The target is a bacterial GIY-YIG domain-containing protein.

Target sequence: MWYVYVLISEMDGRRYIGCSGDLQRRMREHEDGMVASTRARRPLKLIHTEQFGSRIDAMKREKFFKTGKGREFLKLSGF

Starting antibody Fv, with VH and VL each numbered sequentially: VH: EVQLQQSGAELVRPGALVKLSCKASGFIIAKNVTHWVKQRPEQGLEWIGWILAYRGETIYDPRFRGKASITADTSSNTAYLQLSSLTSEDAAVYYCATEVDEGDEFTLYWGQGTTLTVSA VL: DIQMTQSPSSLFASLGGKVTITCKASQDLDDDLAWFQHKPGKGPRLLIHYDDDRAPGIPSRFSGSGSGRDYSFSISNLEPEDIATYYCLQNYGKWTFGGGTKLEIK

The two are predicted to dock like this:
Amino acid sequence: MWYVYVLISEMDGRRYIGCSGDLQRRMREHEDGMVASTRARRPLKLIHTEQFGSRIDAMKREKFFKTGKGREFLKLSGF
Amino acid sequence: EVQLQQSGAELVRPGALVKLSCKASGFIIAKNVTHWVKQRPEQGLEWIGWILAYRGETIYDPRFRGKASITADTSSNTAYLQLSSLTSEDAAVYYCATEVDEGDEFTLYWGQGTTLTVSA
Amino acid sequence: DIQMTQSPSSLFASLGGKVTITCKASQDLDDDLAWFQHKPGKGPRLLIHYDDDRAPGIPSRFSGSGSGRDYSFSISNLEPEDIATYYCLQNYGKWTFGGGTKLEIK
């Protein structure tokens, strides 16, 4: 089971979008400063998740959220 | 211009202590994670640890606990690596590297390296 | 602890050619992998992060791919300036480096 997730940095107000096969482990890693791109941006808040049966589908969704249209979708959805 | 400028080469005696510096320009070192890395020719690259000064966080590879101390000085925008009880095993080139998030872009800036020589 | 196995340890290639370097991790990395160029007497230079994202200012002839445990890095249209040692880096929590690949060009 694969997840796409969106975090919001309480420090800078910007999103982080990621993909993981183990969401709980990945959230602990972000919280503990183990992820390079977010360790300096803590605290982080999980604001959105989507679940996928395959890694490939999760990765496609992650890439979509990193596009201009994906960011617009997240903004309009309240994320 | 964003850069990390490391202090010059050091020649030290066994058993001594040395403090290497890594000065940042173009970003605030205290708000970014700075790593220290050791390189010996036959050993490749070895990660020493990192510091994130604004959160008061420092993490070390176990191999360097008791050997290395990483600090940062916000007023001079400089990170430091202190190495104690020097031996020939400590002779290496030392690099600093800072993780910088520029909006949607993550990047990593490296210093030019500092050569440490330990005399017999 | 994560181990990074980088292959090959050295490469010999022709100008204008293409080379591929691989790194295998002992566990899944969630794409937390970077590639660096290192030349003697200079600081290392980030080329690729998140397995396939080029760092700012890096030409498109440098590319990365892979996922899970298996990652690849390629340089196409080789130039003399590409003579260097290349490393993969697992940049998750603690850093773990691959053993390096020394590239020589004739």

All structures and binding effects described here are predicted by computation, not measured in the laboratory.

With VH Glu57→Asp in place, the first mutant is predicted to underperform the baseline, which is the starting design. Glu57, in CDR-H2, forms a salt bridge with target Arg42. Aspartate keeps the charge but is one methylene shorter, so it may not reach the arginine. The mutant cannot be placed reliably on the target, and the baseline stands.

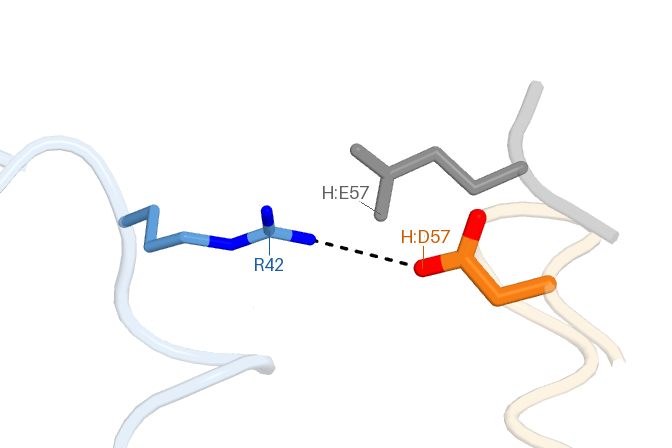
VH Glu57→Asp beside target Arg42, with the old side chain in gray, the new one in orange and target residues in blue. The close-ups each come from a single predicted structure, whose polar contacts are dashed; a bond that most other predictions lack is treated as absent in the text.

Following VH Tyr54→Gly and VL Tyr92→Phe, the binder is predicted to bind about as tightly as the baseline. Tyr54, in CDR-H2, rests against target Met11 and hydrogen-bonds to the backbone of target Ala40 and Arg42; glycine makes no lasting contact. In CDR-L3, Phe92 gives up tyrosine's hydrogen bond to target Glu29 but still lies against that residue and adds target Met34. A loss and a gain may be cancelling. Neither mutation is kept.

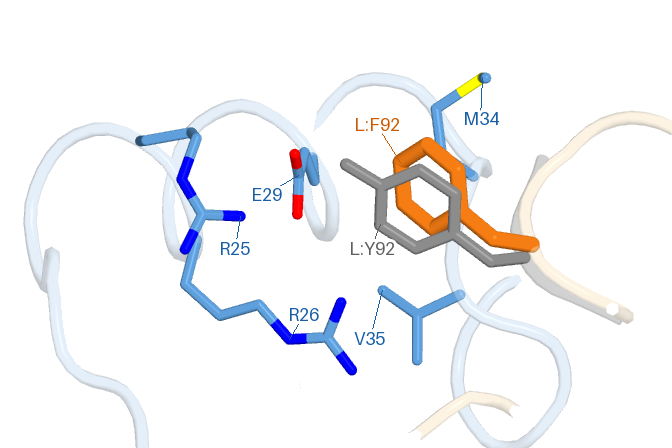
VL Tyr92→Phe among target Arg25, Arg26, Glu29, Met34 and Val35.

With VL Tyr92→Phe alone, the binder is expected to bind more tightly. The ring again meets target Glu29 and Met34, and the nonpolar contact with methionine seems to be worth more than the lost hydrogen bond. The comparison also implies that removing VH Tyr54 cost something in the previous mutant. This mutant becomes the baseline.

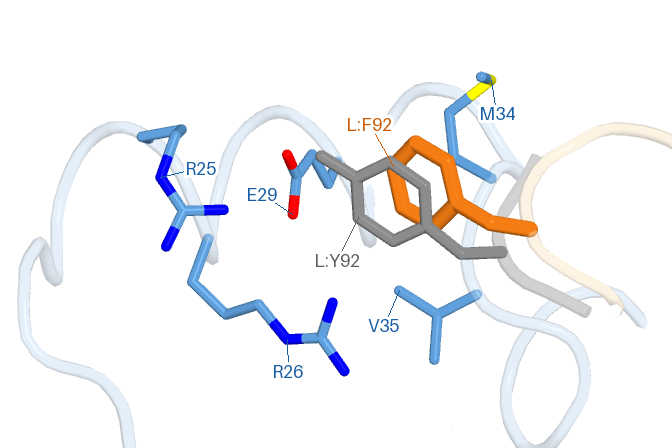
VL Tyr92→Phe as a single mutation, with target Arg25, Arg26, Glu29, Met34 and Val35.

With VH Leu52→Val, VH Phe106→Asp and VL Phe92→Tyr in place, the modelled binder appears to underperform the baseline. Leu52 in CDR-H2 touches target Ala40, and Phe106 in CDR-H3 covers target Ala36 and Ser37. Valine shortens the first side chain, aspartate replaces the second with a charge, and tyrosine undoes the previous gain. Any of these could contribute, and no dependable bound structure emerges. All three are dropped.

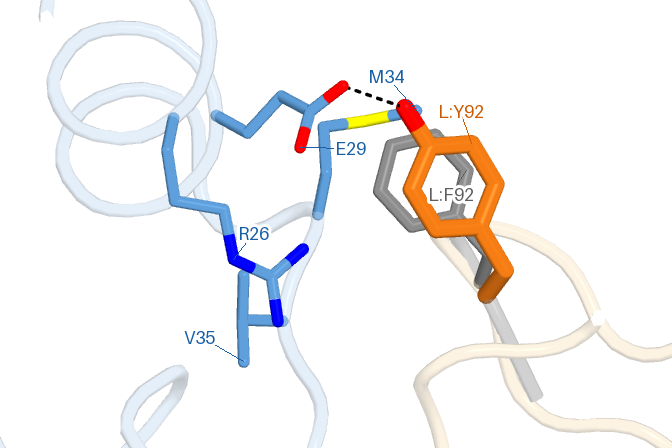
VL Phe92→Tyr near target Arg26, Glu29, Met34 and Val35.

Following VH Asp104→Gly, VL Asp30→Glu and VL Asp51→Asn, the binder is predicted to bind more tightly. In CDR-H3, Gly104 gives up a salt bridge to target Arg71 and only grazes target Arg14. In CDR-L1, Asp30 pairs with target Arg25 and Arg26 but sits near the like charge of target Glu29; the longer Glu30 keeps Arg25 and hydrogen-bonds to target Ser20. Position 51, in CDR-L2, has no stable contact before or after.

Elsewhere, VH Glu99 settles against target Ala36, VL Asp28 pairs with target Arg55, and VL Tyr50 hydrogen-bonds to target Glu62. The gain may come from this wider adjustment, and no one mutation can be credited. All three enter the baseline.

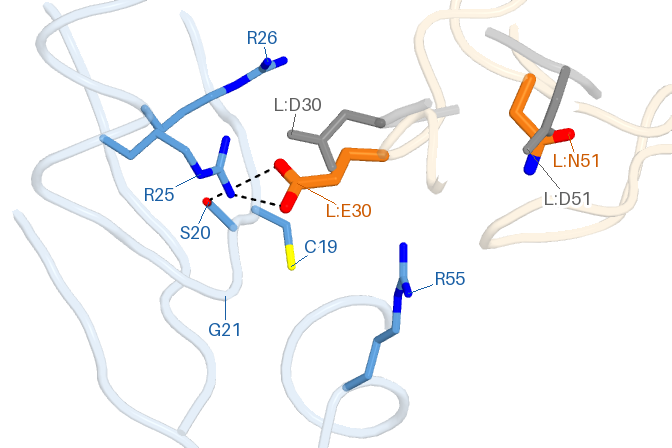
VL Asp30→Glu and Asp51→Asn, with target Cys19, Ser20, Gly21, Arg25, Arg26 and Arg55.

With VL Asn91→His and VL Gly93→Asp, the binder is expected to bind far less tightly. Both CDR-L3 residues hydrogen-bond through their main chain, Asn91 to target Arg39 and Gly93 to the backbone of target Met34. Such bonds depend on loop shape, which the new side chains might disturb, but the mutant yields no trustworthy complex in which to check. The baseline is unchanged.

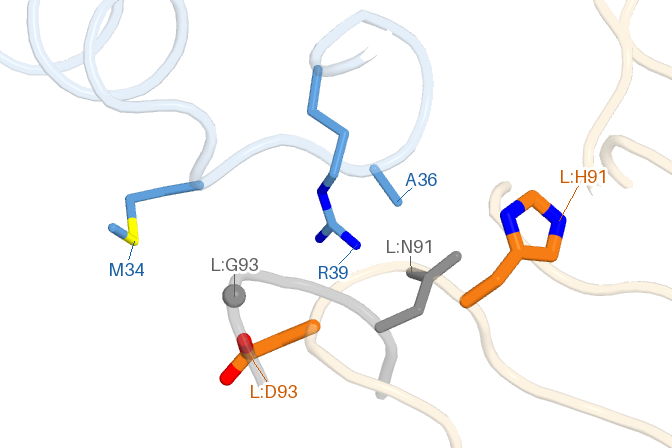
VL Asn91→His and Gly93→Asp near target Met34, Ala36 and Arg39.

With VL Glu30→Leu and VL Asp32→Leu in place, the binder is predicted to fall far short of the baseline. These CDR-L1 acids pair with target Arg25 and Arg26, respectively, on a helix. Leucine can replace neither the salt bridges nor the hydrogen bond from Glu30 to target Ser20, which probably explains why no clear binding mode is found. Both acids stay.

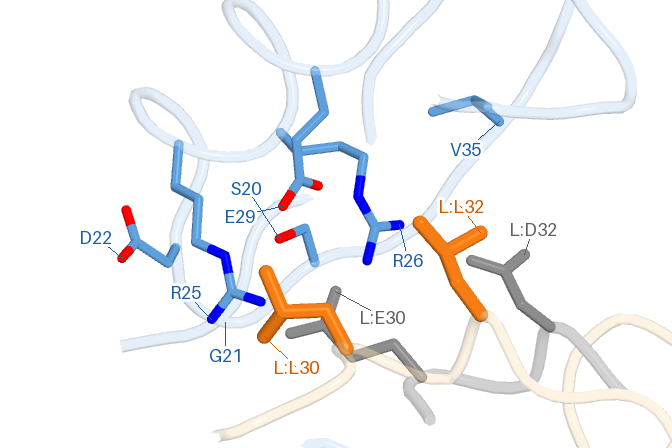
VL Glu30→Leu and Asp32→Leu, with target Ser20, Gly21, Asp22, Arg25, Arg26, Glu29 and Val35.

Following VH Glu57→Pro, the binder is predicted to bind far less tightly. Proline removes the charge that pairs with target Arg42 and also constrains the backbone, and the mutant's placement is uncertain. Together with the aspartate result, this suggests that the position needs both the charge and the reach of glutamate, which is retained.

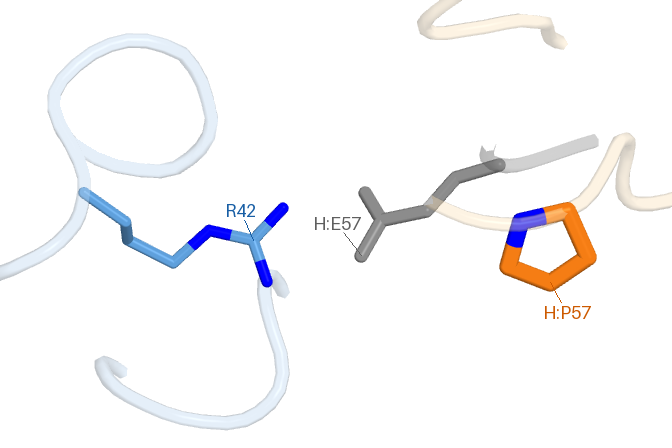
VH Glu57→Pro beside target Arg42, with the mutant laid onto the earlier design's pose.

With VH Asp101→Lys, VH Phe106→Asn and VL Asp52→Asn, the binder is expected to bind less tightly. Asp101, in CDR-H3, bridges target Arg14 and Arg41, whereas lysine brings a positive charge close to Arg41. Asn106 still touches target Ser37 and hydrogen-bonds to the backbone of target Ala36, but lacks the broad ring. In CDR-L2, Asn52 loses the salt bridge to target Lys63, and VH Glu99 also slips off target Ala36. Poorer charge pairing is a likely cause, and the mutant is set aside.

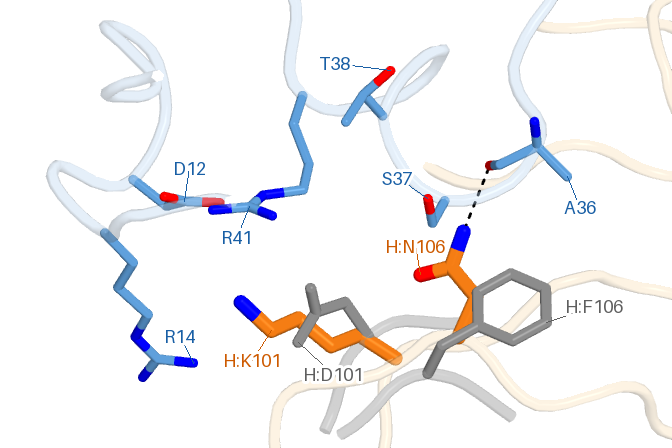
VH Asp101→Lys and Phe106→Asn, with target Asp12, Arg14, Ala36, Ser37, Thr38 and Arg41.

With VH Asp101→Ala, VL Asp52→Glu and VL Gly93→Pro in place, the modelled binder appears to roughly match the baseline. Ala101 loses its salt bridges but lies against target Arg41 without repelling it. Glu52 preserves the pairing with target Lys63, and Pro93 exchanges a backbone hydrogen bond for packing against target Met34. In this combination, at least, neither the acid at VH 101 nor the glycine at VL 93 is indispensable. The baseline is not replaced.

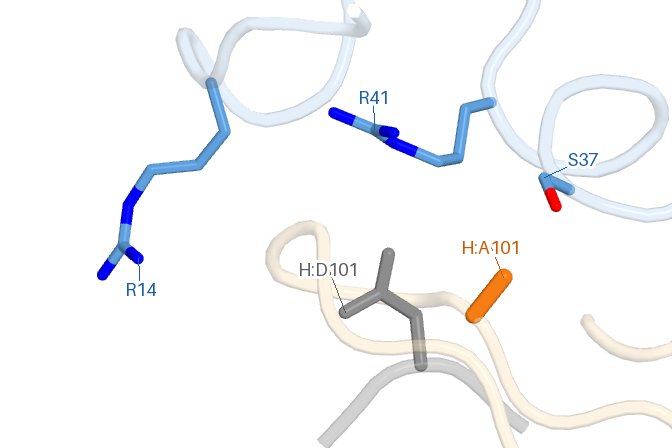
VH Asp101→Ala near target Arg14, Ser37 and Arg41.

Following VH Tyr54→Gly and VL Glu30→Val, the binder is predicted to bind far less tightly. Glycine removes the ring that rests on target Met11, while valine cannot make glutamate's polar contacts with target Ser20 and Arg25. No convincing complex results. Since Gly54 earlier appeared in a roughly neutral mutant, suspicion falls more on position 30, although this pair does not isolate it. Both mutations are discarded.

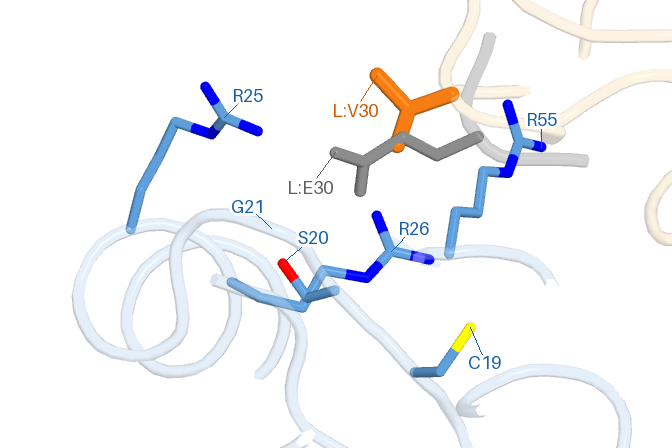
VL Glu30→Val, with target Cys19, Ser20, Gly21, Arg25, Arg26 and Arg55.

With VL Asp32→Tyr, the binder is expected to bind far less tightly. A bulky, neutral ring replaces the acid that pairs with target Arg26, and the binding geometry becomes uncertain. This single mutation, consistent with the earlier leucine pair, points to a need for a compact negative side chain here. Asp32 remains.

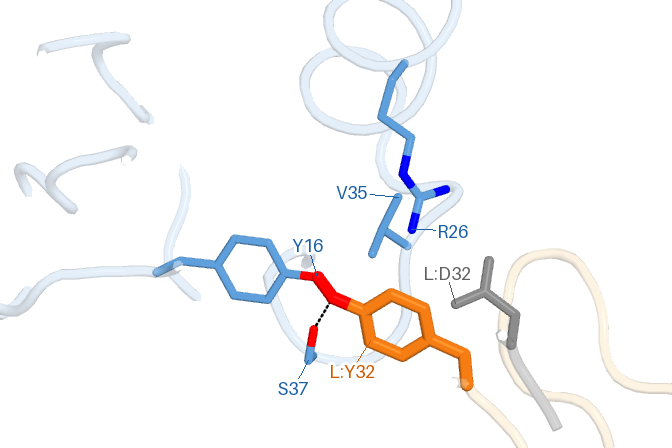
VL Asp32→Tyr near target Tyr16, Arg26, Val35 and Ser37.

With VL Asn91→Asp in place, the binder is predicted to perform much like the baseline. Aspartate has nearly the shape of asparagine, and the main-chain hydrogen bond to target Arg39 survives. The added charge finds no salt bridge, which may be why it brings no benefit. The baseline keeps Asn91.

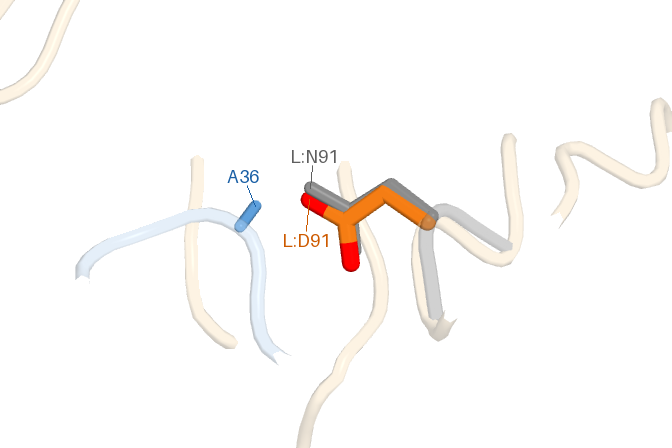
VL Asn91→Asp near target Ala36.

Following VH Asp101→Lys and VH Phe106→Tyr, the binder is predicted to bind less tightly. Lys101 again trades salt bridges with target Arg14 and Arg41 for a like charge beside Arg41. Tyr106 only brushes target Ala36 and Ser37, so even an added hydroxyl may unseat the ring. Both lysine mutants also alter position 106, so the two effects cannot be separated. Neither mutation is adopted.

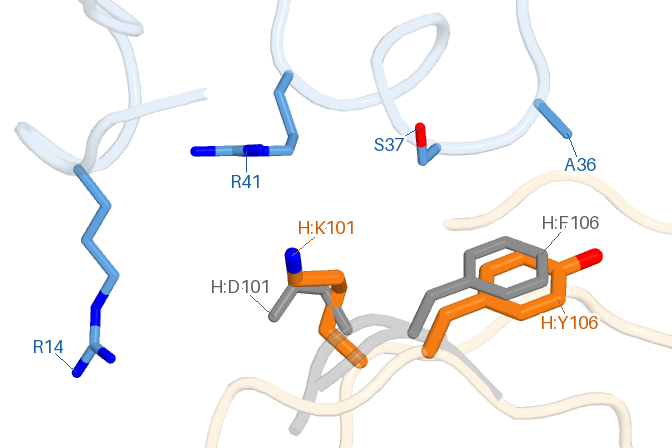
VH Asp101→Lys and Phe106→Tyr, with target Arg14, Ala36, Ser37 and Arg41.

With VH Val33→Ala and VL Phe92→Lys, the binder is expected to bind far more tightly. Lys92 gives up the ring's packing against target Glu29, Met34 and Val35 and forms a salt bridge with Glu29, despite the nearby positive charges of target Arg25 and Arg26. In CDR-H1, Val33 presses against target Arg39, which the smaller alanine hardly reaches. That arginine now hydrogen-bonds to VH His35 and meets VH Leu52, while losing its bond to the VL Asn91 backbone. VH Asp101 also comes near the like charge of target Asp12.

Room for Arg39 to resettle and a charged partner for Glu29 are both plausible sources of the gain, but neither mutation is tested alone. Both are kept.

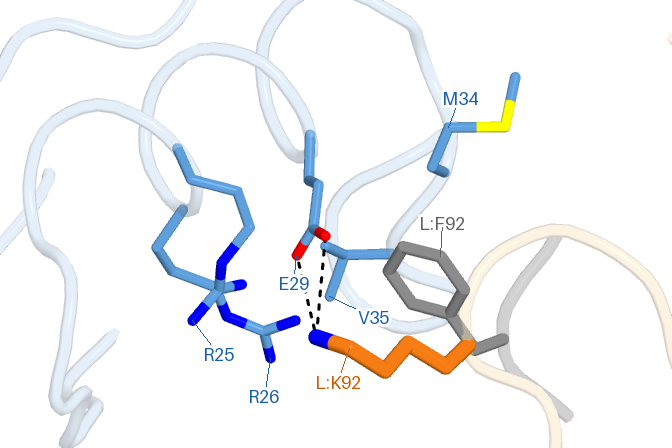
VL Phe92→Lys among target Arg25, Arg26, Glu29, Met34 and Val35.

This last mutant is the best design overall, with a confidently modelled interface and predicted binding far stronger than the starting design's. It carries VH Val33→Ala and Asp104→Gly, and VL Asp30→Glu, Asp51→Asn and Tyr92→Lys.

Final sequence: VH: EVQLQQSGAELVRPGALVKLSCKASGFIIAKNATHWVKQRPEQGLEWIGWILAYRGETIYDPRFRGKASITADTSSNTAYLQLSSLTSEDAAVYYCATEVDEGGEFTLYWGQGTTLTVSA VL: DIQMTQSPSSLFASLGGKVTITCKASQDLEDDLAWFQHKPGKGPRLLIHYNDDRAPGIPSRFSGSGSGRDYSFSISNLEPEDIATYYCLQNKGKWTFGGGTKLEIK

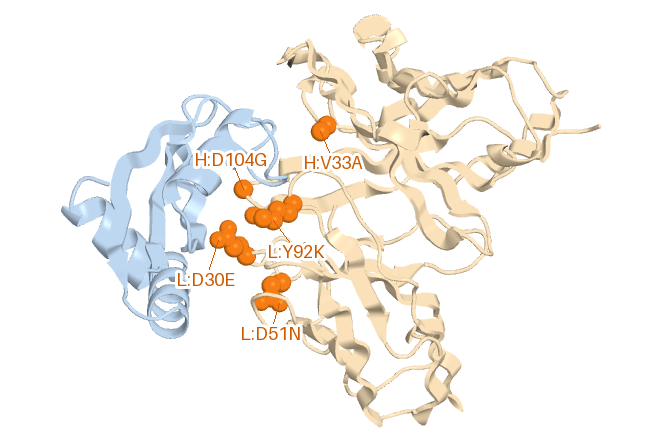
The whole final complex, with the target in pale blue, the binder in pale orange and side chains that differ from the start as orange spheres.

Against this arginine-rich surface, the predictions favor well-placed acids. The clearest cases are VH Glu57 for target Arg42 and VL Asp32 for target Arg26, followed by VL Glu30 for target Arg25 and Ser20. VH Asp101 and VL Asp52 add pairings with target Arg14 and Lys63 but appear more adaptable. At VL 92, facing target Glu29, the favored design reverses the pattern with lysine, accompanied by a small alanine at VH 33.

The predictions also favor enclosing target Arg39 with VH His35, Trp50, Leu52 and Glu99, and keeping VH Phe106 over target Ala36 and Ser37 and VH Tyr54 on target Met11. They argue against shortening or removing VH Glu57 and against hydrophobic replacements for VL Glu30 or Asp32. With less certainty, because these occur only in combinations, they also discourage lysine at VH 101, polar replacements for VH Phe106, and VL His91 together with Asp93.